Variants of an antibody Fv directed at a bacterial 8-oxo-dGTP diphosphatase

The target was a bacterial 8-oxo-dGTP diphosphatase: MIEVAAAIIENAQGQILIAKRKVGKSQAGLWEFPGGKIEAGETAQDCLVRELQEEMNMLIQPGERFGVNEHDYGTVQIRLIAYWATFVSGEMRLVDHDEYAWVERDELNNYIFAPADIKFVEMLV

The starting heavy chain (HC) and light chain (LC), each numbered sequentially, were: VH: EVQLVQSGAEVKKPGESLKISCKGSGYEFESSNMGWVRQMPGKGLEWMGIIIPYYGKIRYSPSFQGQVTISADKSITTAYLQWSSLKASDTAMYYCARFSVQVGLAYWGQGTLVTVSS VL: DIVMTQTPLSSPVTLGQPASISCRSSQSLLGPGVRTGLSWLQQRPGQPPRLLIYDVSNRFSGVPDRFSGSGAGTDFTLKISRVEAEDVGVYYCMQDFRYPFTFGGGTKVEIK

The predicted pose of the binder on its target:
Amino acid sequence: MIEVAAAIIENAQGQILIAKRKVGKSQAGLWEFPGGKIEAGETAQDCLVRELQEEMNMLIQPGERFGVNEHDYGTVQIRLIAYWATFVSGEMRLVDHDEYAWVERDELNNYIFAPADIKFVEMLV
Amino acid sequence: EVQLVQSGAEVKKPGESLKISCKGSGYEFESSNMGWVRQMPGKGLEWMGIIIPYYGKIRYSPSFQGQVTISADKSITTAYLQWSSLKASDTAMYYCARFSVQVGLAYWGQGTLVTVSS
Amino acid sequence: DIVMTQTPLSSPVTLGQPASISCRSSQSLLGPGVRTGLSWLQQRPGQPPRLLIYDVSNRFSGVPDRFSGSGAGTDFTLKISRVEAEDVGVYYCMQDFRYPFTFGGGTKVEIK
Repeated sequence: MIEVAAAIIENAQGQILIAKRKVGKSQAGLWEFPGGKIEAGETAQDCLVRELQEEMNMLIQPGERFGVNEHDYGTVQIRLIAYWATFVSGEMRLVDHDEYAWVERDELNNYIFAPADIKFVEMLV
Repeated sequence: EVQLVQSGAEVKKPGESLKISCKGSGYEFESSNMGWVRQMPGKGLEWMGIIIPYYGKIRYSPSFQGQVTISADKSITTAYLQWSSLKASDTAMYYCARFSVQVGLAYWGQGTLVTVSS
Repeated sequence: DIVMTQTPLSSPVTLGQPASISCRSSQSLLGPGVRTGLSWLQQRPGQPPRLLIYDVSNRFSGVPDRFSGSGAGTDFTLKISRVEAEDVGVYYCMQDFRYPFTFGGGTKVEIK
């Protein structure tokens, strides 16, 4: 079981940040909530602060836990742990994603998400 | 296996209240959307509204806003559709259906026939 | 609201022959995420609806391959390659692209 953190980041307009997985990575071309693998000795919230800075040049403030999804990809099982977060500062620069979008909640269903993220989309729309 | 089991048929008079139920099993109820669909006798399908039990978020179709109440009880994995004062025009089959993002109305209850007559 | 218009209203078909049902939306169902929120439902006599096709052309689990969907934008088609007795019923298109979700008026398929 691999533990992965995801951030449900809301802007002042109530839009949610999503990002498209980079070509050449697993699940390439599918959309996801940004985050990453939780490292040893790290909380999920610490992981999200670190990953958003590394991957997107964003400072975020994690809030309450949003939800948890355990997903079996067949070859690997993941435990995806999602937190609400607010954007604090930074100029968006994509390192590991091909695209990003700020999306209204009721528009999220029009994007094709990685399977592990679908539960969180269902909870938002 | 996903199952949606609805409460039994109802025969009511105009002005009476009614609450019908849809019990979900075989999936994580609180994180899934539950919709309600009306089918009047001999007619097509009409979207009524949807609830996300986790947040209690409810979205009504405009034509049903204020006409019915949608609710859920997470502790018994059950969604509800409720009228405070039934009309003869409420006579219809009512379906619950689980809305699955990227798929749509994948799973349906068996229906609850509501008959409202003097 | 997005209006979904189905044709024909009734489709009497000889057993083993194809059937084709059209659905037109009043607005394009193609959004920035490239998902098209168009599905097809089957309602057999006396039964609840069941999902056949989602996202224009994807067969839902357990749906026979004689059912196929196609189309784009505002024009969509459900085809049954060889109609069987169990295919009798009413077929609905539905959009989940924009709230409120809306259904077509239905197409009755029957054996003549």

All structures and outcomes were computed, and experiments might show otherwise.

Trial 1 swapped HC S to F at position 32 and HC S to D at position 100. Both serines grazed target E122. With these swaps applied, binding was predicted to stay about flat. HC F32 rested against target E122, but HC D100 brought a like charge near it, so a gain and a penalty may have cancelled. The starting design remained the baseline.

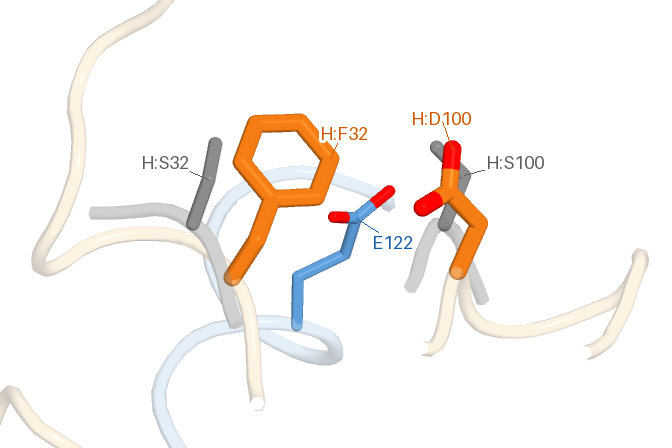
HC S to F at position 32 and S to D at position 100 beside target E122, with old side chains gray, new ones orange and target residues blue. In every panel, a dashed line is a polar contact in that particular model; the description keeps to bonds found in a majority of the models.

Trial 2 paired HC S to D at position 100, beside target E122, with LC R to G at position 98, where arginine formed a salt bridge with target E107. The modelled interface was plausibly far less stable. No reliable pose emerged. Since HC D100 had been tolerated in trial 1, losing the arginine was the likelier cause, although it was not tested alone.

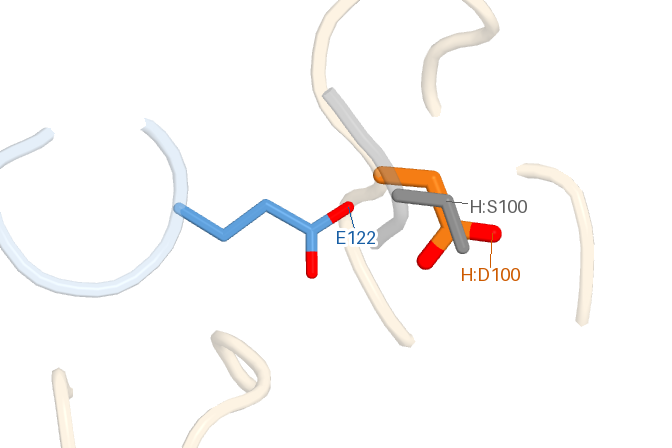
HC S to D at position 100, with target E122.

Trial 3 swapped LC R to Q at position 35 and LC F to N at position 97. The arginine had packed against and hydrogen-bonded to target N109 and N110, and the phenylalanine lay against target N110. Predicted affinity was greatly reduced. The complex could not be modelled confidently, perhaps because smaller side chains covered these asparagines poorly.

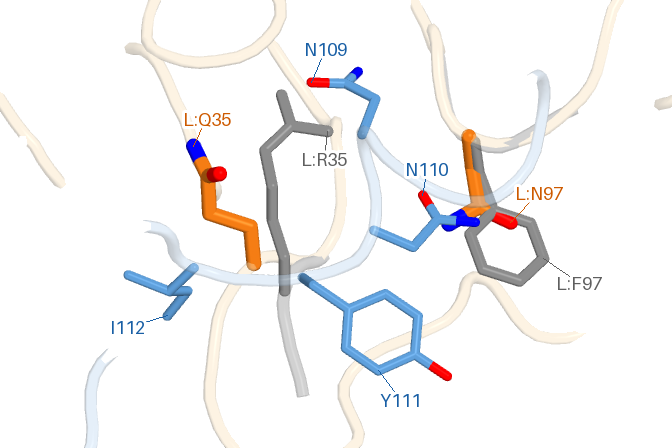
LC R to Q at position 35 and F to N at position 97, overlaid on the baseline pose, with target N109 to I112.

Trial 4 swapped HC N to K at position 33 and HC Q to N at position 102. HC N33 had bonded to the backbone of target E122, while HC Q102 lay against target I112 and I118 and bonded to target N109 and F113. With both applied, binding was predicted to fall sharply. The pose was uncertain, but asparagine may have been too short, or lysine too bulky.

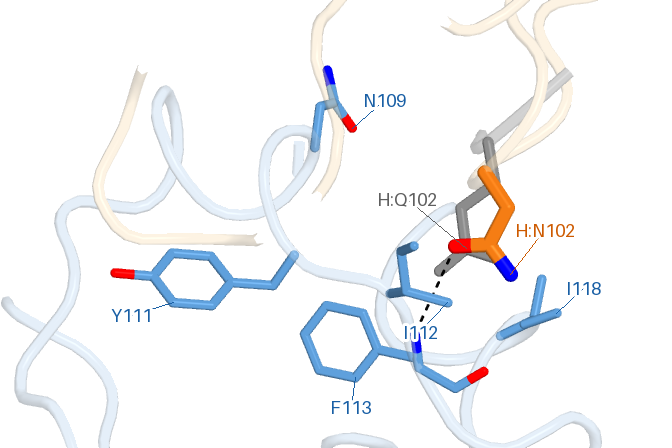
HC Q to N at position 102, with target N109, I112, F113 and I118.

Trial 5 swapped HC S to G at position 31, where serine touched target K119 and M123. The modelled interface was plausibly less stable. No dependable pose was found. Glycine may have cost both packing and loop rigidity.

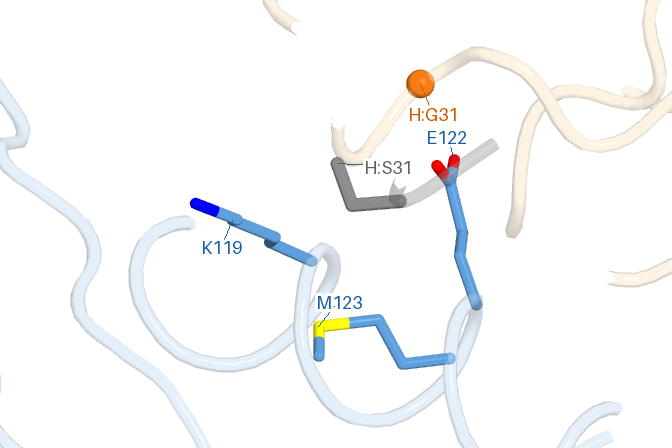
HC S to G at position 31, overlaid on the baseline pose, with target K119, E122 and M123.

Trial 6 swapped HC Q to R at position 102, whose amide bonded to the backbone of target F113. Predicted affinity was greatly reduced. The binder could not be placed reliably. A long, charged side chain probably fitted poorly beside the target's two isoleucines.

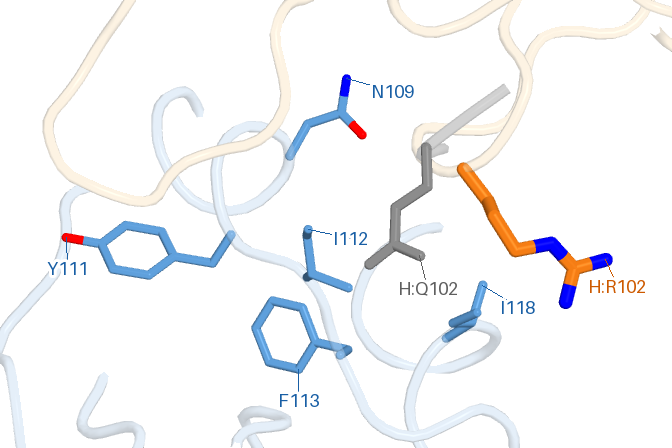
HC Q to R at position 102, overlaid on the baseline pose, with target N109, I112, F113 and I118.

Trial 7 swapped HC I to N at position 52, in CDR-H2, where isoleucine rested on target M123 and V125. With this applied, binding was predicted to rise, and the variant became the baseline. HC N52 hydrogen-bonded to the backbone of both residues, and HC N33 shifted its bond from target E122 to V125. The amide likely satisfied exposed backbone groups at the target's C-terminus, which a hydrocarbon side chain could not do.

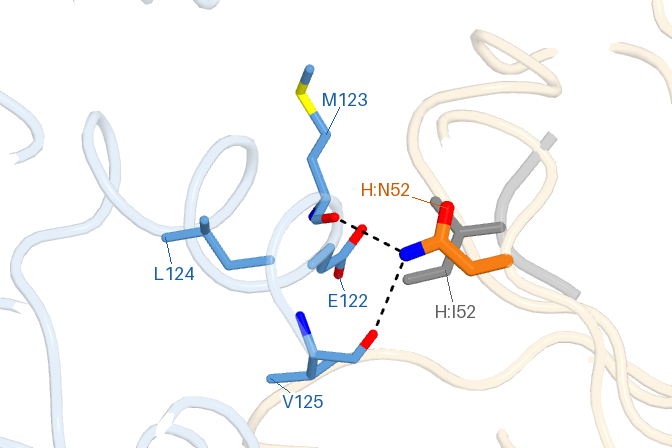
HC I to N at position 52, with target E122 to V125.

Trial 8 swapped HC Y to H at position 54 and LC R to Y at position 35. HC Y54 had bonded to the backbone of target F66 and touched target M123, while LC R35 engaged target N109, N110 and I112. The modelled interface was plausibly less stable. Both replacements kept some packing but lost their hydrogen bonds to the target backbone, which may explain the decline.

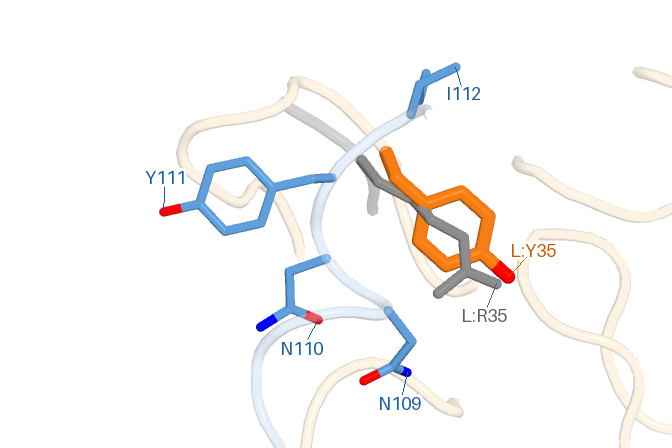
LC R to Y at position 35, with target N109 to I112.

Trial 9 swapped HC N to D at position 33 and LC G to A at position 33. The old residues bonded to the backbones of target V125 and N110, respectively. Predicted affinity was greatly reduced. No trustworthy pose resulted. Aspartate lacks asparagine's hydrogen-bond donor, and alanine may have crowded a close backbone contact, so either could have been responsible.

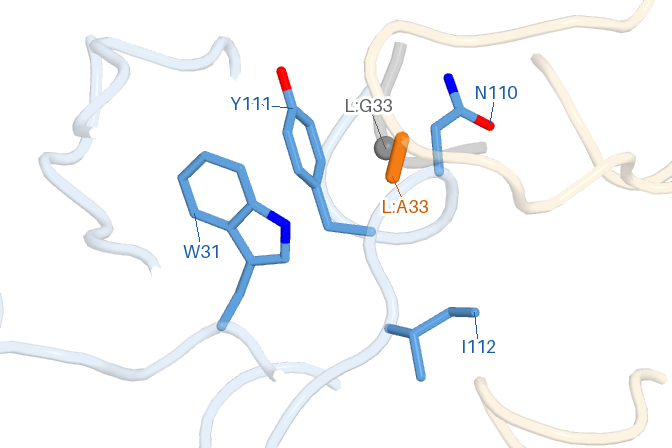
LC G to A at position 33, with target W31 and N110 to I112.

Trial 10 swapped HC Y to R at position 55 and HC S to M at position 100. The tyrosine had only brushed target F66, W84, R105, M123 and L124, and the serine grazed target E122. With both applied, binding was predicted to rise sharply, making this the baseline. HC R55 packed against target L124 and, despite the like charge, target R105, and it bonded to the backbone of the former. HC M100 still made little contact, but neighbouring HC V101 now reached target V125. A closer fit around the C-terminus may have helped, though neither swap was isolated.

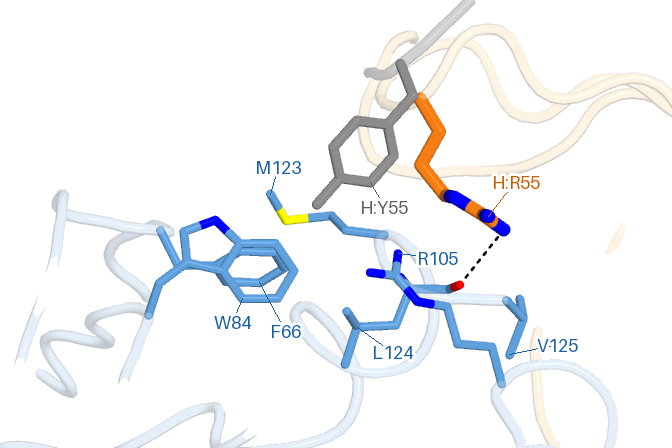
HC Y to R at position 55, with target F66, W84, R105 and M123 to V125.

Trial 11 swapped HC N to L at position 52 and HC F to K at position 99. The asparagine had bonded to target M123 and V125, and the phenylalanine lay against target N109. The modelled interface was plausibly less stable. HC K99 gained a hydrogen bond to target N109, but HC L52 merely touched target M123, consistent with a preference for hydrogen bonding at HC position 52.

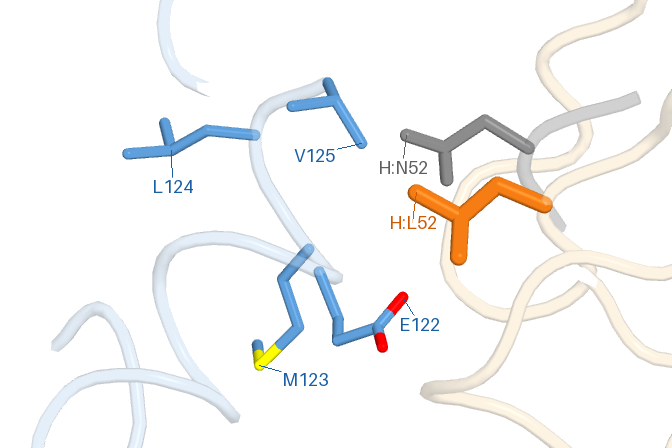
HC N to L at position 52, with target E122 to V125.

Trial 12 swapped HC R to W at position 55, where arginine contacted target R105 and L124. Predicted affinity was essentially unchanged, and the baseline was kept. Tryptophan lay against target R105 but lost the contacts with target L124. Relief of charge repulsion may have offset that loss.

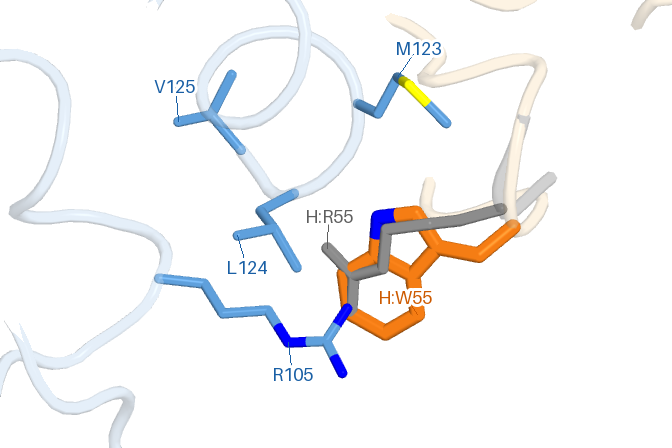
HC R to W at position 55, with target R105 and M123 to V125.

Trial 13 swapped HC Y to D at position 54 and LC R to Y at position 98. HC Y54 had covered target F66 and M123, and LC R98 paired with target E107. With both applied, binding was predicted to fall. Neither replacement held a steady contact. A new salt bridge from HC K57 to target D106 apparently did not make up for the lost packing and charge pair.

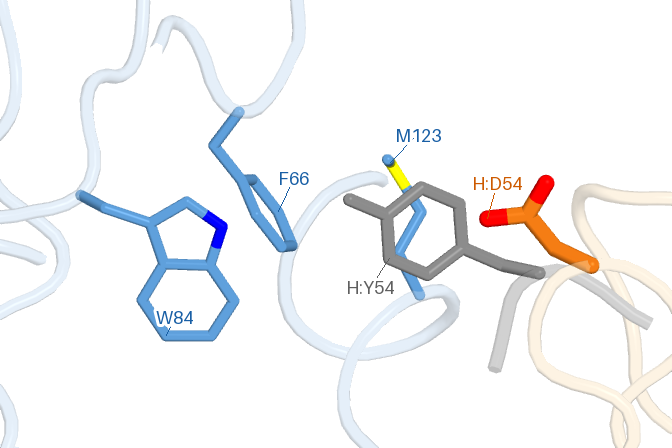
HC Y to D at position 54, with target F66, W84 and M123.

Trial 14 swapped LC R to H at position 35 and LC F to V at position 97. The arginine had contacted target N109, N110 and I112, and the phenylalanine covered target N110. The modelled interface was plausibly far less stable. Backbone bonds persisted, but LC H35 lost its packing and one hydrogen bond with target N109, and LC V97 no longer covered target N110. As in trial 3, large side chains seemed to matter here.

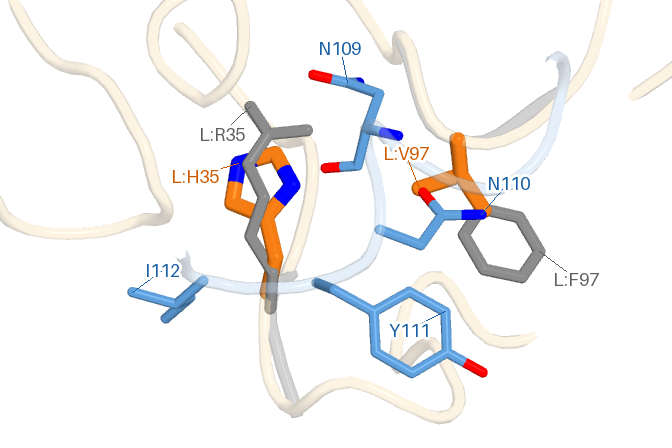
LC R to H at position 35 and F to V at position 97, with target N109 to I112.

Trial 15 swapped HC S to Y at position 31 and HC P to I at position 53. The serine touched target K119 and M123, while the proline had no consistent contact. Predicted affinity improved, and this became the baseline. HC Y31 kept the same partners, and HC I53 made no lasting contact. HC N33 and N52 gained bonds to the backbone of target E122, and HC R55 to that of target V125. The broader ring, a resettled CDR-H2 or both may have contributed.

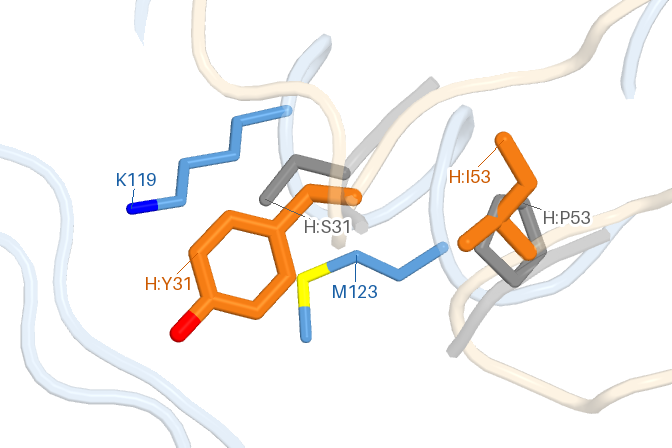
HC S to Y at position 31 and P to I at position 53, with target K119 and M123.

Trial 16 swapped HC N to I at position 52 and LC G to L at position 33. The asparagine had bonded to the backbones of target E122, M123 and V125, and the glycine to that of target N110. With both applied, binding was predicted to fall sharply. HC I52 touched target V125, and LC L33 met target W31 and Y111. This packing seemed a poor substitute for the lost hydrogen bonds.

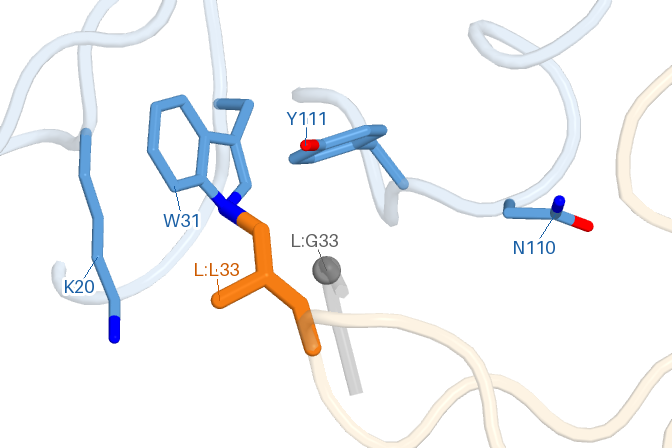
LC G to L at position 33, with target K20, W31, N110 and Y111.

The best design came from trial 15 and was predicted to bind far better than the start. It carried HC Y31, N52, I53, R55 and M100, with the LC unchanged: VH: EVQLVQSGAEVKKPGESLKISCKGSGYEFEYSNMGWVRQMPGKGLEWMGIINIYRGKIRYSPSFQGQVTISADKSITTAYLQWSSLKASDTAMYYCARFMVQVGLAYWGQGTLVTVSS VL: DIVMTQTPLSSPVTLGQPASISCRSSQSLLGPGVRTGLSWLQQRPGQPPRLLIYDVSNRFSGVPDRFSGSGAGTDFTLKISRVEAEDVGVYYCMQDFRYPFTFGGGTKVEIK

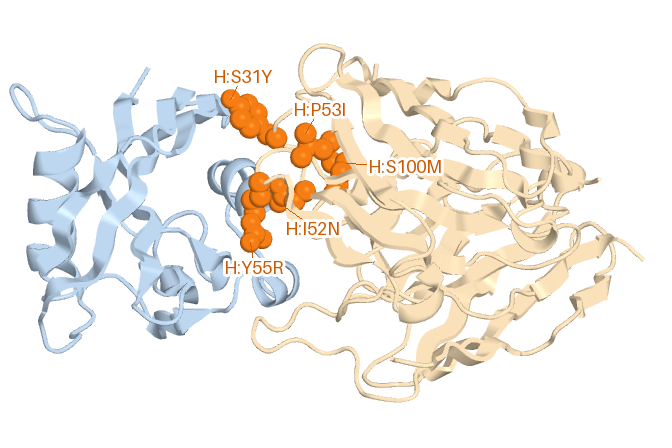
The final complex, with the target pale blue, the binder pale orange and side chains that differ from the start as orange spheres.

Overall, the predictions favored a binder that hydrogen-bonded to the target's backbone in two regions. At target E122 to V125, they favored asparagines at HC positions 33 and 52, flanked by HC Y31, Y54 and V101 for packing, with arginine or tryptophan at HC position 55. At target N109 to F113, they favored the neutral amide of HC Q102, the small LC G33 and the large LC R35 and F97. Salt bridges from HC E28, HC R59 and LC R98 to target K119, D106 and E107, respectively, completed the modelled interface. The predictions disfavored glycine at HC position 31, aliphatic residues at HC position 52 and arginine at HC position 102. On the weaker evidence of paired swaps, they also disfavored charge at HC position 33, any enlargement of LC G33, and replacement of HC Y54 or of LC R35, F97 or R98.